# Shaping a nanobody against a bacterial thioredoxin

The target is thiol reductase thioredoxin from Burkholderiales.

Target sequence: MPSLNSDKKSWWMLCLCAEWCNVCRALRPEFESLATDWPHIRFAWVDVEDEEALVGELEIETFPTLLIGDADEVRFLGPVQPRAQVLARLLAGLTSGDGVALDDSLALAALKAVIQSRG

Starting nanobody, numbered sequentially along the chain: QVQLQESGGGLVQPGSSLRLSCAASGFIFSDETMAWVRQAPGKGPEWVSSIEKDGIIAWYATSVKGRFSISRDNPSKTLYLQMNSLRPEDSAVYYCARLEWEPLGTQRMYRGQGTQVTVSS

All structures and binding outcomes here are computed, not measured.

## 1. S50→I

The nanobody's S50, in CDR2, has no consistent contact with the target. Replacing it with isoleucine brings a large predicted loss, and the complex cannot be modelled reliably. No lost contact explains this, though a bulkier side chain may crowd its neighbours.

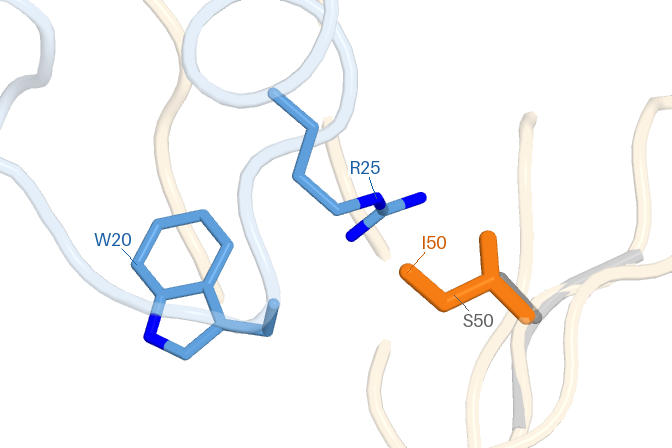
S50→I overlaid on the starting pose, with the old side chain gray, the new one orange, and target W20 and R25 blue. Throughout, dashed lines are the polar contacts of just the one model drawn; only those that persist from model to model count as bonds in the text.

## 2. L104→H

In CDR3, L104 rests against target P79 and V80. Histidine here is predicted to diminish binding and leaves the nanobody's placement uncertain. A polar ring probably suits this nonpolar patch less well than leucine does.

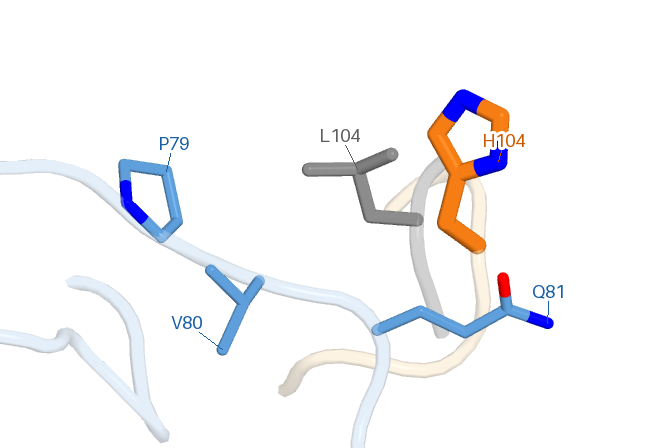
L104→H beside target P79, V80 and Q81.

## 3. T106→Y

Further along CDR3, T106 nestles against target T62, F63 and P64. With tyrosine, the modelled interaction gets much weaker. No clear binding arrangement emerges, but the ring may be too large for the space threonine fills.

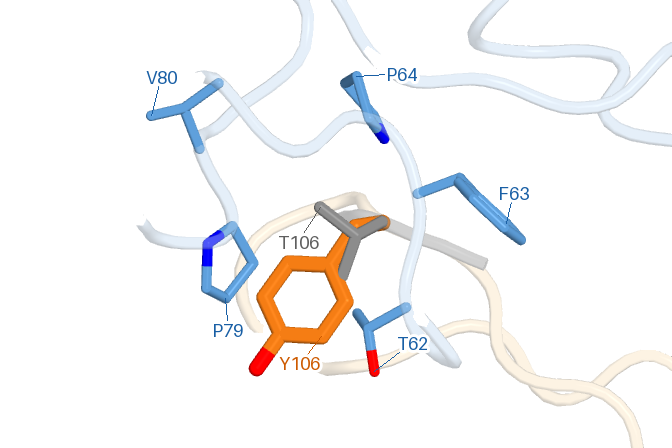
T106→Y with target T62, F63, P64, P79 and V80.

## 4. T106→S

Serine keeps the hydroxyl of T106 but removes a methyl group from the side chain lying against target T62, F63 and P64. The result is a large predicted loss, with no dependable structure to inspect. Since both larger and smaller residues fare badly, threonine's particular shape seems to matter.

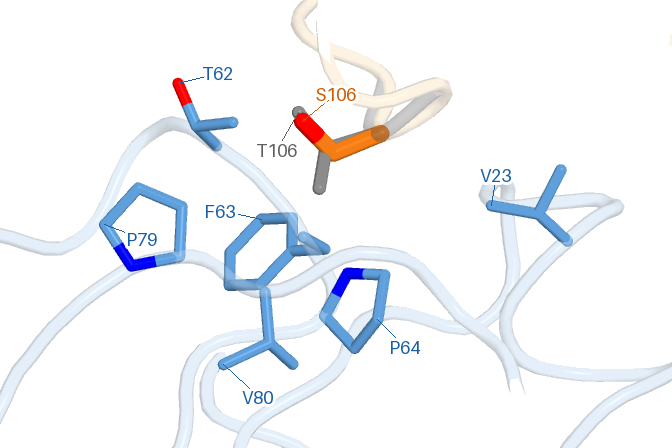
T106→S among target V23, T62, F63, P64, P79 and V80.

## 5. G105→A + T106→I

This variant adds a methyl to G105, which grazes target V23 and P82, and puts isoleucine where T106 meets target T62, F63 and P64. Predicted binding falls sharply, and the docking is unresolved. Isoleucine keeps threonine's branching but is bigger and lacks the hydroxyl, while alanine restricts the backbone. Either could disturb the loop.

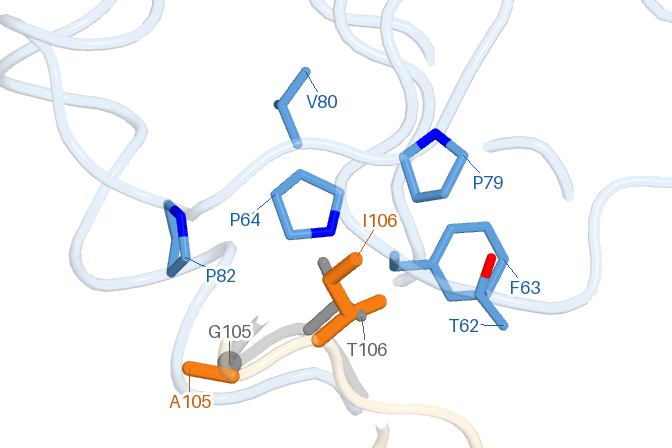
G105→A + T106→I near target T62, F63, P64 and P82.

## 6. E102→T + Q107→Y

In CDR3, E102 leans on target T62. Its loopmate Q107 touches target C21 and V23, hydrogen-bonds to the backbone of N22 and V23, and pairs backbone to backbone with F63. Together, the mutations are predicted to diminish binding greatly. No reliable pose remains. Tyrosine may fit poorly into glutamine's polar niche, though its effect cannot be separated from that of E102→T.

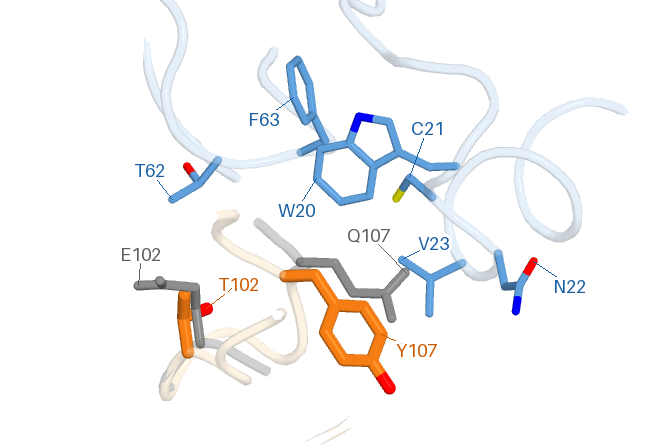
E102→T + Q107→Y with target W20, C21, N22, V23, T62 and F63.

## 7. W59→D

Aspartate replaces W59, a CDR2 residue that only brushes target N22 and R25. This yields a large predicted gain, and the variant replaces the starting design as the current lead. D59 forms a salt bridge with target R25, so the likely benefit is the exchange of a poorly engaged ring for a complementary charge.

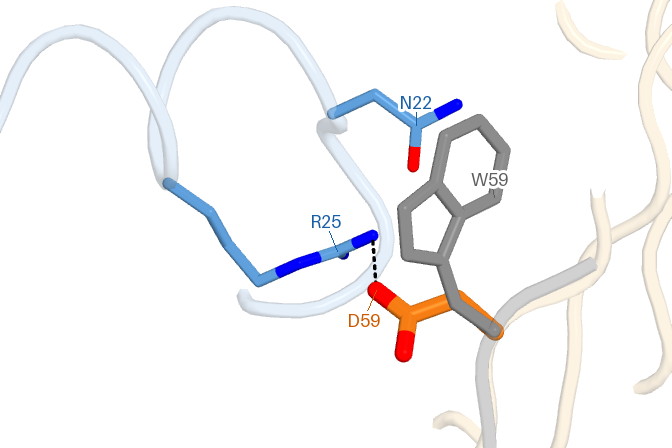
W59→D next to target N22 and R25.

## 8. L99→H

Near the start of CDR3, L99 lies against target W20. Histidine makes the modelled interaction far weaker than the current lead's, and the binding geometry becomes uncertain. The broad face of the target's tryptophan probably prefers leucine's hydrocarbon to a more polar partner.

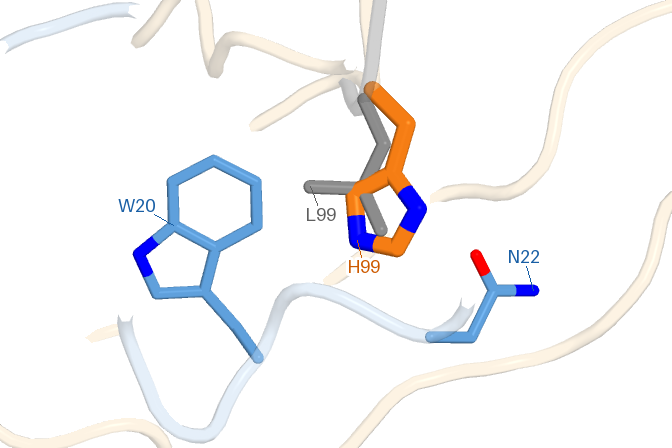
L99→H beside target W20 and N22.

## 9. T33→D + W101→L

T33 in CDR1 just reaches target N22, while W101 in CDR3 presses on target V23. Mutating them to aspartate and leucine is predicted to boost binding, and both join D59 in the current lead.

D33 now hydrogen-bonds to target N22, L101 only skims target V23, and the nanobody's E102 gains a hydrogen bond to target T62. The new polar contacts may help, or shedding a bulky ring may let CDR3 settle. Neither mutation can be credited alone.

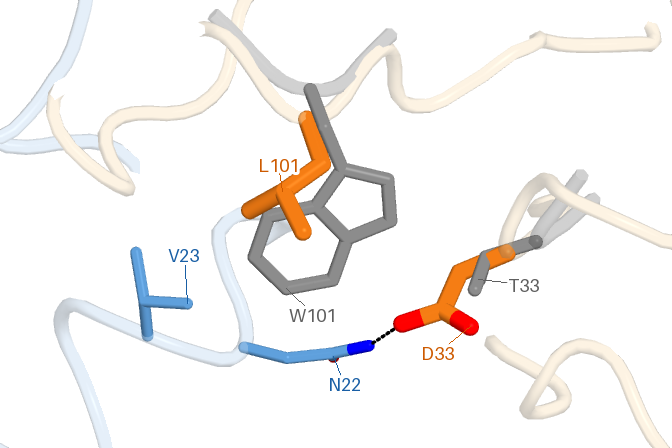
T33→D + W101→L with target N22 and V23.

## 10. Q107→R

In the current lead, Q107 sits against target C21 and V23 and hydrogen-bonds to the backbone of N22 and F63. Arginine produces a predicted loss.

R107 keeps the backbone pairing with target F63 and still bonds to N22, but its packing shifts to W20 and C21. The nanobody's D33 also loses its hydrogen bond. The longer, charged side chain seems less able than glutamine to engage the target backbone around N22.

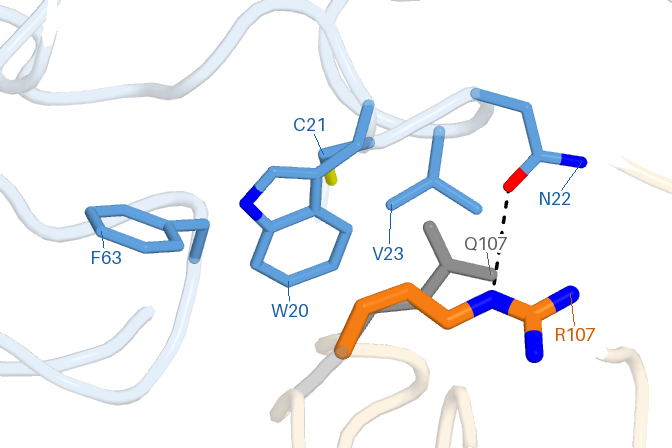
Q107→R among target W20, C21, N22, V23 and F63.

## 11. R108→S

R108 in CDR3 makes a salt bridge with target E61. Shortening it to serine leaves predicted binding about the same, so the current lead stands.

S108 settles against target T62, which gains hydrogen bonds from the nanobody's T106 and Q107 backbone, while the nanobody's D33 and E102 lose theirs. The rearranged contacts may offset the missing salt bridge.

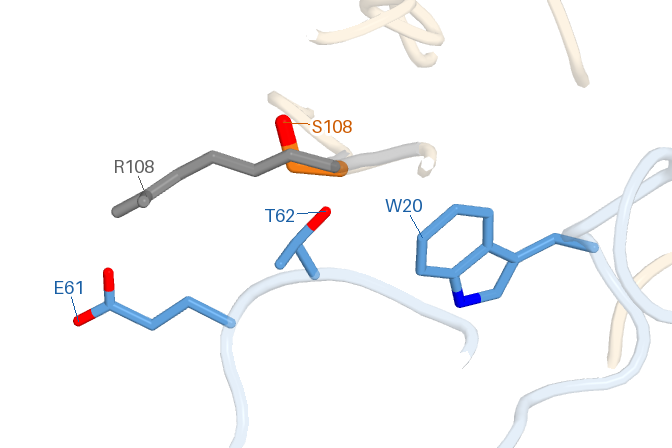
R108→S near target W20, E61 and T62.

## 12. D33→H

Histidine takes the place of D33, which hydrogen-bonds to target N22. The modelled interaction hardly changes, and aspartate stays. H33 makes no lasting target contact, while the nanobody's Q107 picks up packing against target W20. Either that compensates, or the hydrogen bond contributes little.

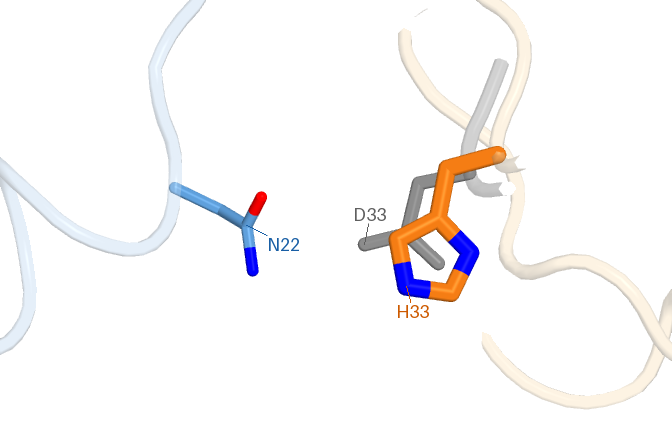
D33→H beside target N22.

## 13. M109→L

Late in CDR3, M109 rests on target W20. Leucine is predicted to bind about equally well and is not carried forward. It covers the same tryptophan, while the nanobody's Q107 adds contact with target W20 and a hydrogen bond to the V23 backbone. Either hydrophobic side chain appears adequate.

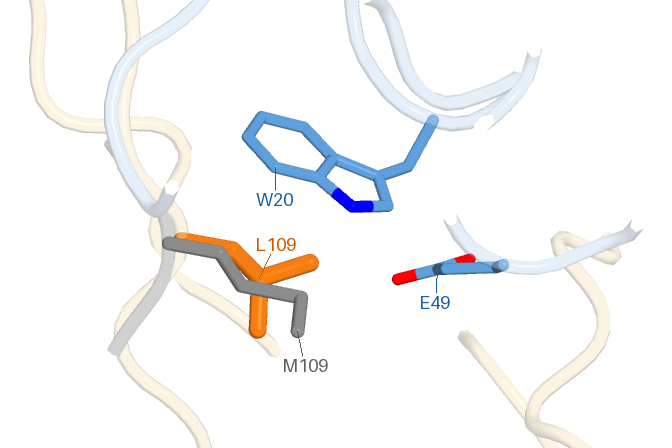
M109→L with target W20 and E49.

## 14. L101→I

L101 makes only glancing contact with target V23. Switching to isoleucine has no appreciable predicted effect, and the current lead keeps leucine. I101 touches that valine just as lightly, which probably explains why moving the side chain's branch matters so little.

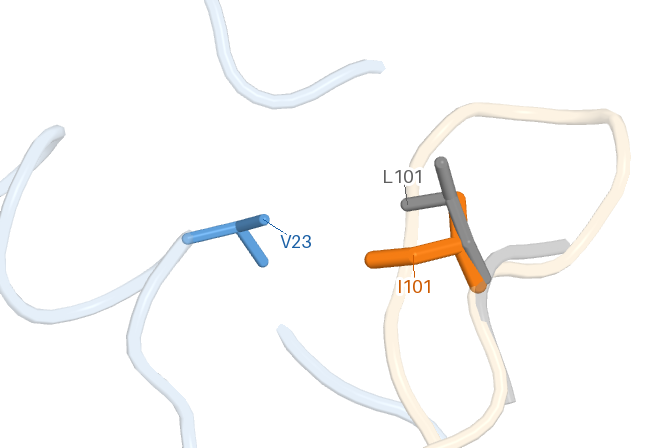
L101→I next to target V23.

## 15. L104→V

Valine shortens L104, which contacts target P79 in the current lead. The modelled interaction gets weaker. V104 gives up that packing and merely brushes target Q81 and P82, suggesting that this position needs reach as well as hydrophobicity.

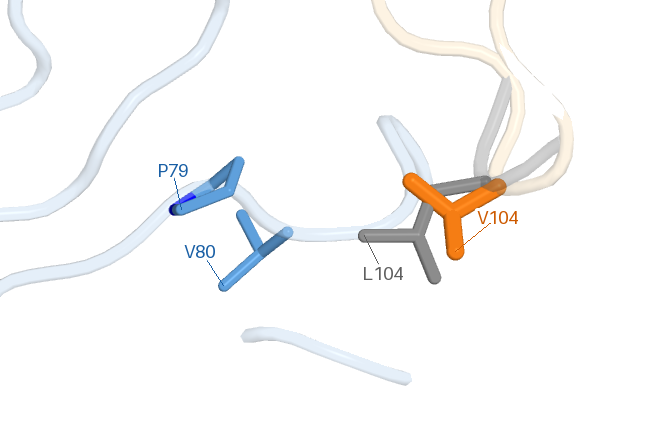
L104→V beside target P79 and V80.

## 16. D59→W

This mutation returns tryptophan to the position where D59 forms a salt bridge with target R25. It brings a predicted gain and becomes the current lead.

W59 now lies firmly against target N22 and R25, which it only brushed in the starting design. The nanobody's Q107 regains its hydrogen bond to the target's V23 backbone and loses its packing against C21. The preference is the reverse of that in variant 7, but T33→D + W101→L are now present and may allow the ring to seat better.

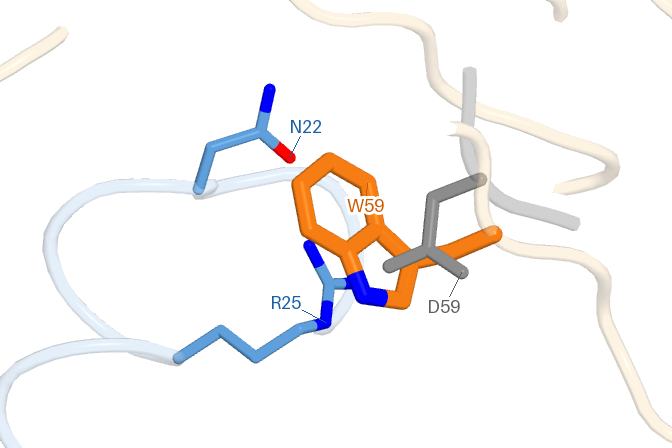
D59→W with target N22 and R25.

## 17. L104→H + Q107→I

L104 now spans target P79, V80 and Q81, while Q107 touches target V23 and hydrogen-bonds to the backbone of N22, V23 and F63. Replacing both causes a large predicted loss and leaves no trustworthy model of the complex. Histidine was already unfavorable in variant 2, and isoleucine's inability to make side-chain hydrogen bonds may add to the cost.

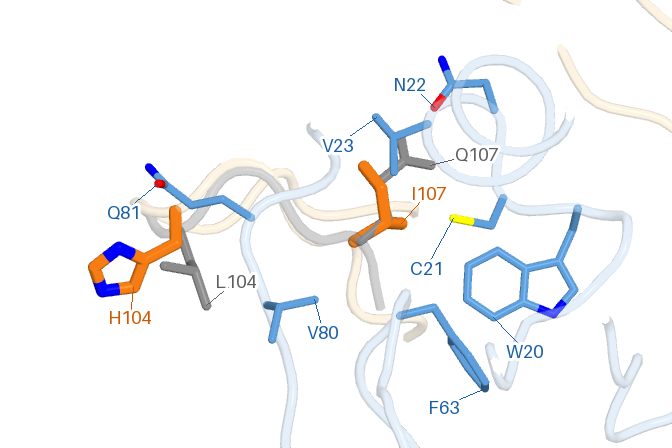
L104→H + Q107→I among target W20, C21, N22, V23, F63, V80 and Q81.

## The final design

Variant 16 is the best overall, with a large predicted gain over the start. Because position 59 has returned to tryptophan, its only net mutations are T33→D + W101→L.

Final sequence: QVQLQESGGGLVQPGSSLRLSCAASGFIFSDEDMAWVRQAPGKGPEWVSSIEKDGIIAWYATSVKGRFSISRDNPSKTLYLQMNSLRPEDSAVYYCARLELEPLGTQRMYRGQGTQVTVSS

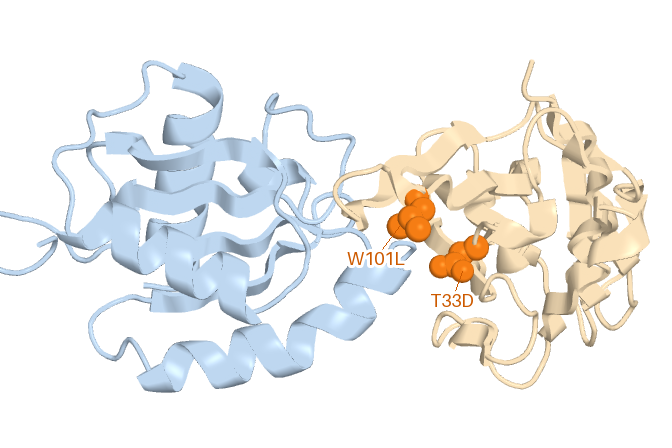
The final complex, with the target pale blue, the nanobody pale orange, and the changed side chains D33 and L101 as orange spheres.

## What this target wants from a binder

The predictions favor a closely fitted CDR3. They prefer threonine at 106 against target T62, F63 and P64, and glutamine at 107 to hydrogen-bond with the target backbone at N22 and V23. Leucine at 104 has the reach and nonpolar surface for target P79 and V80. Target W20 takes hydrophobic cover from the nanobody's L99, framework W47, and methionine or leucine at 109.

Around target N22, V23 and R25, the favored nanobody combination is D33, L101 and W59. With T33 and W101, aspartate is preferred at 59, so these positions are best judged together. There is also some latitude: histidine at 33, isoleucine at 101 and serine at 108 are each roughly neutral in the D59 background.

The predictions argue against isoleucine's bulk at 50, histidine at 99 or 104, a shorter side chain at 104, growing or trimming T106, and trading the amide of Q107 for arginine.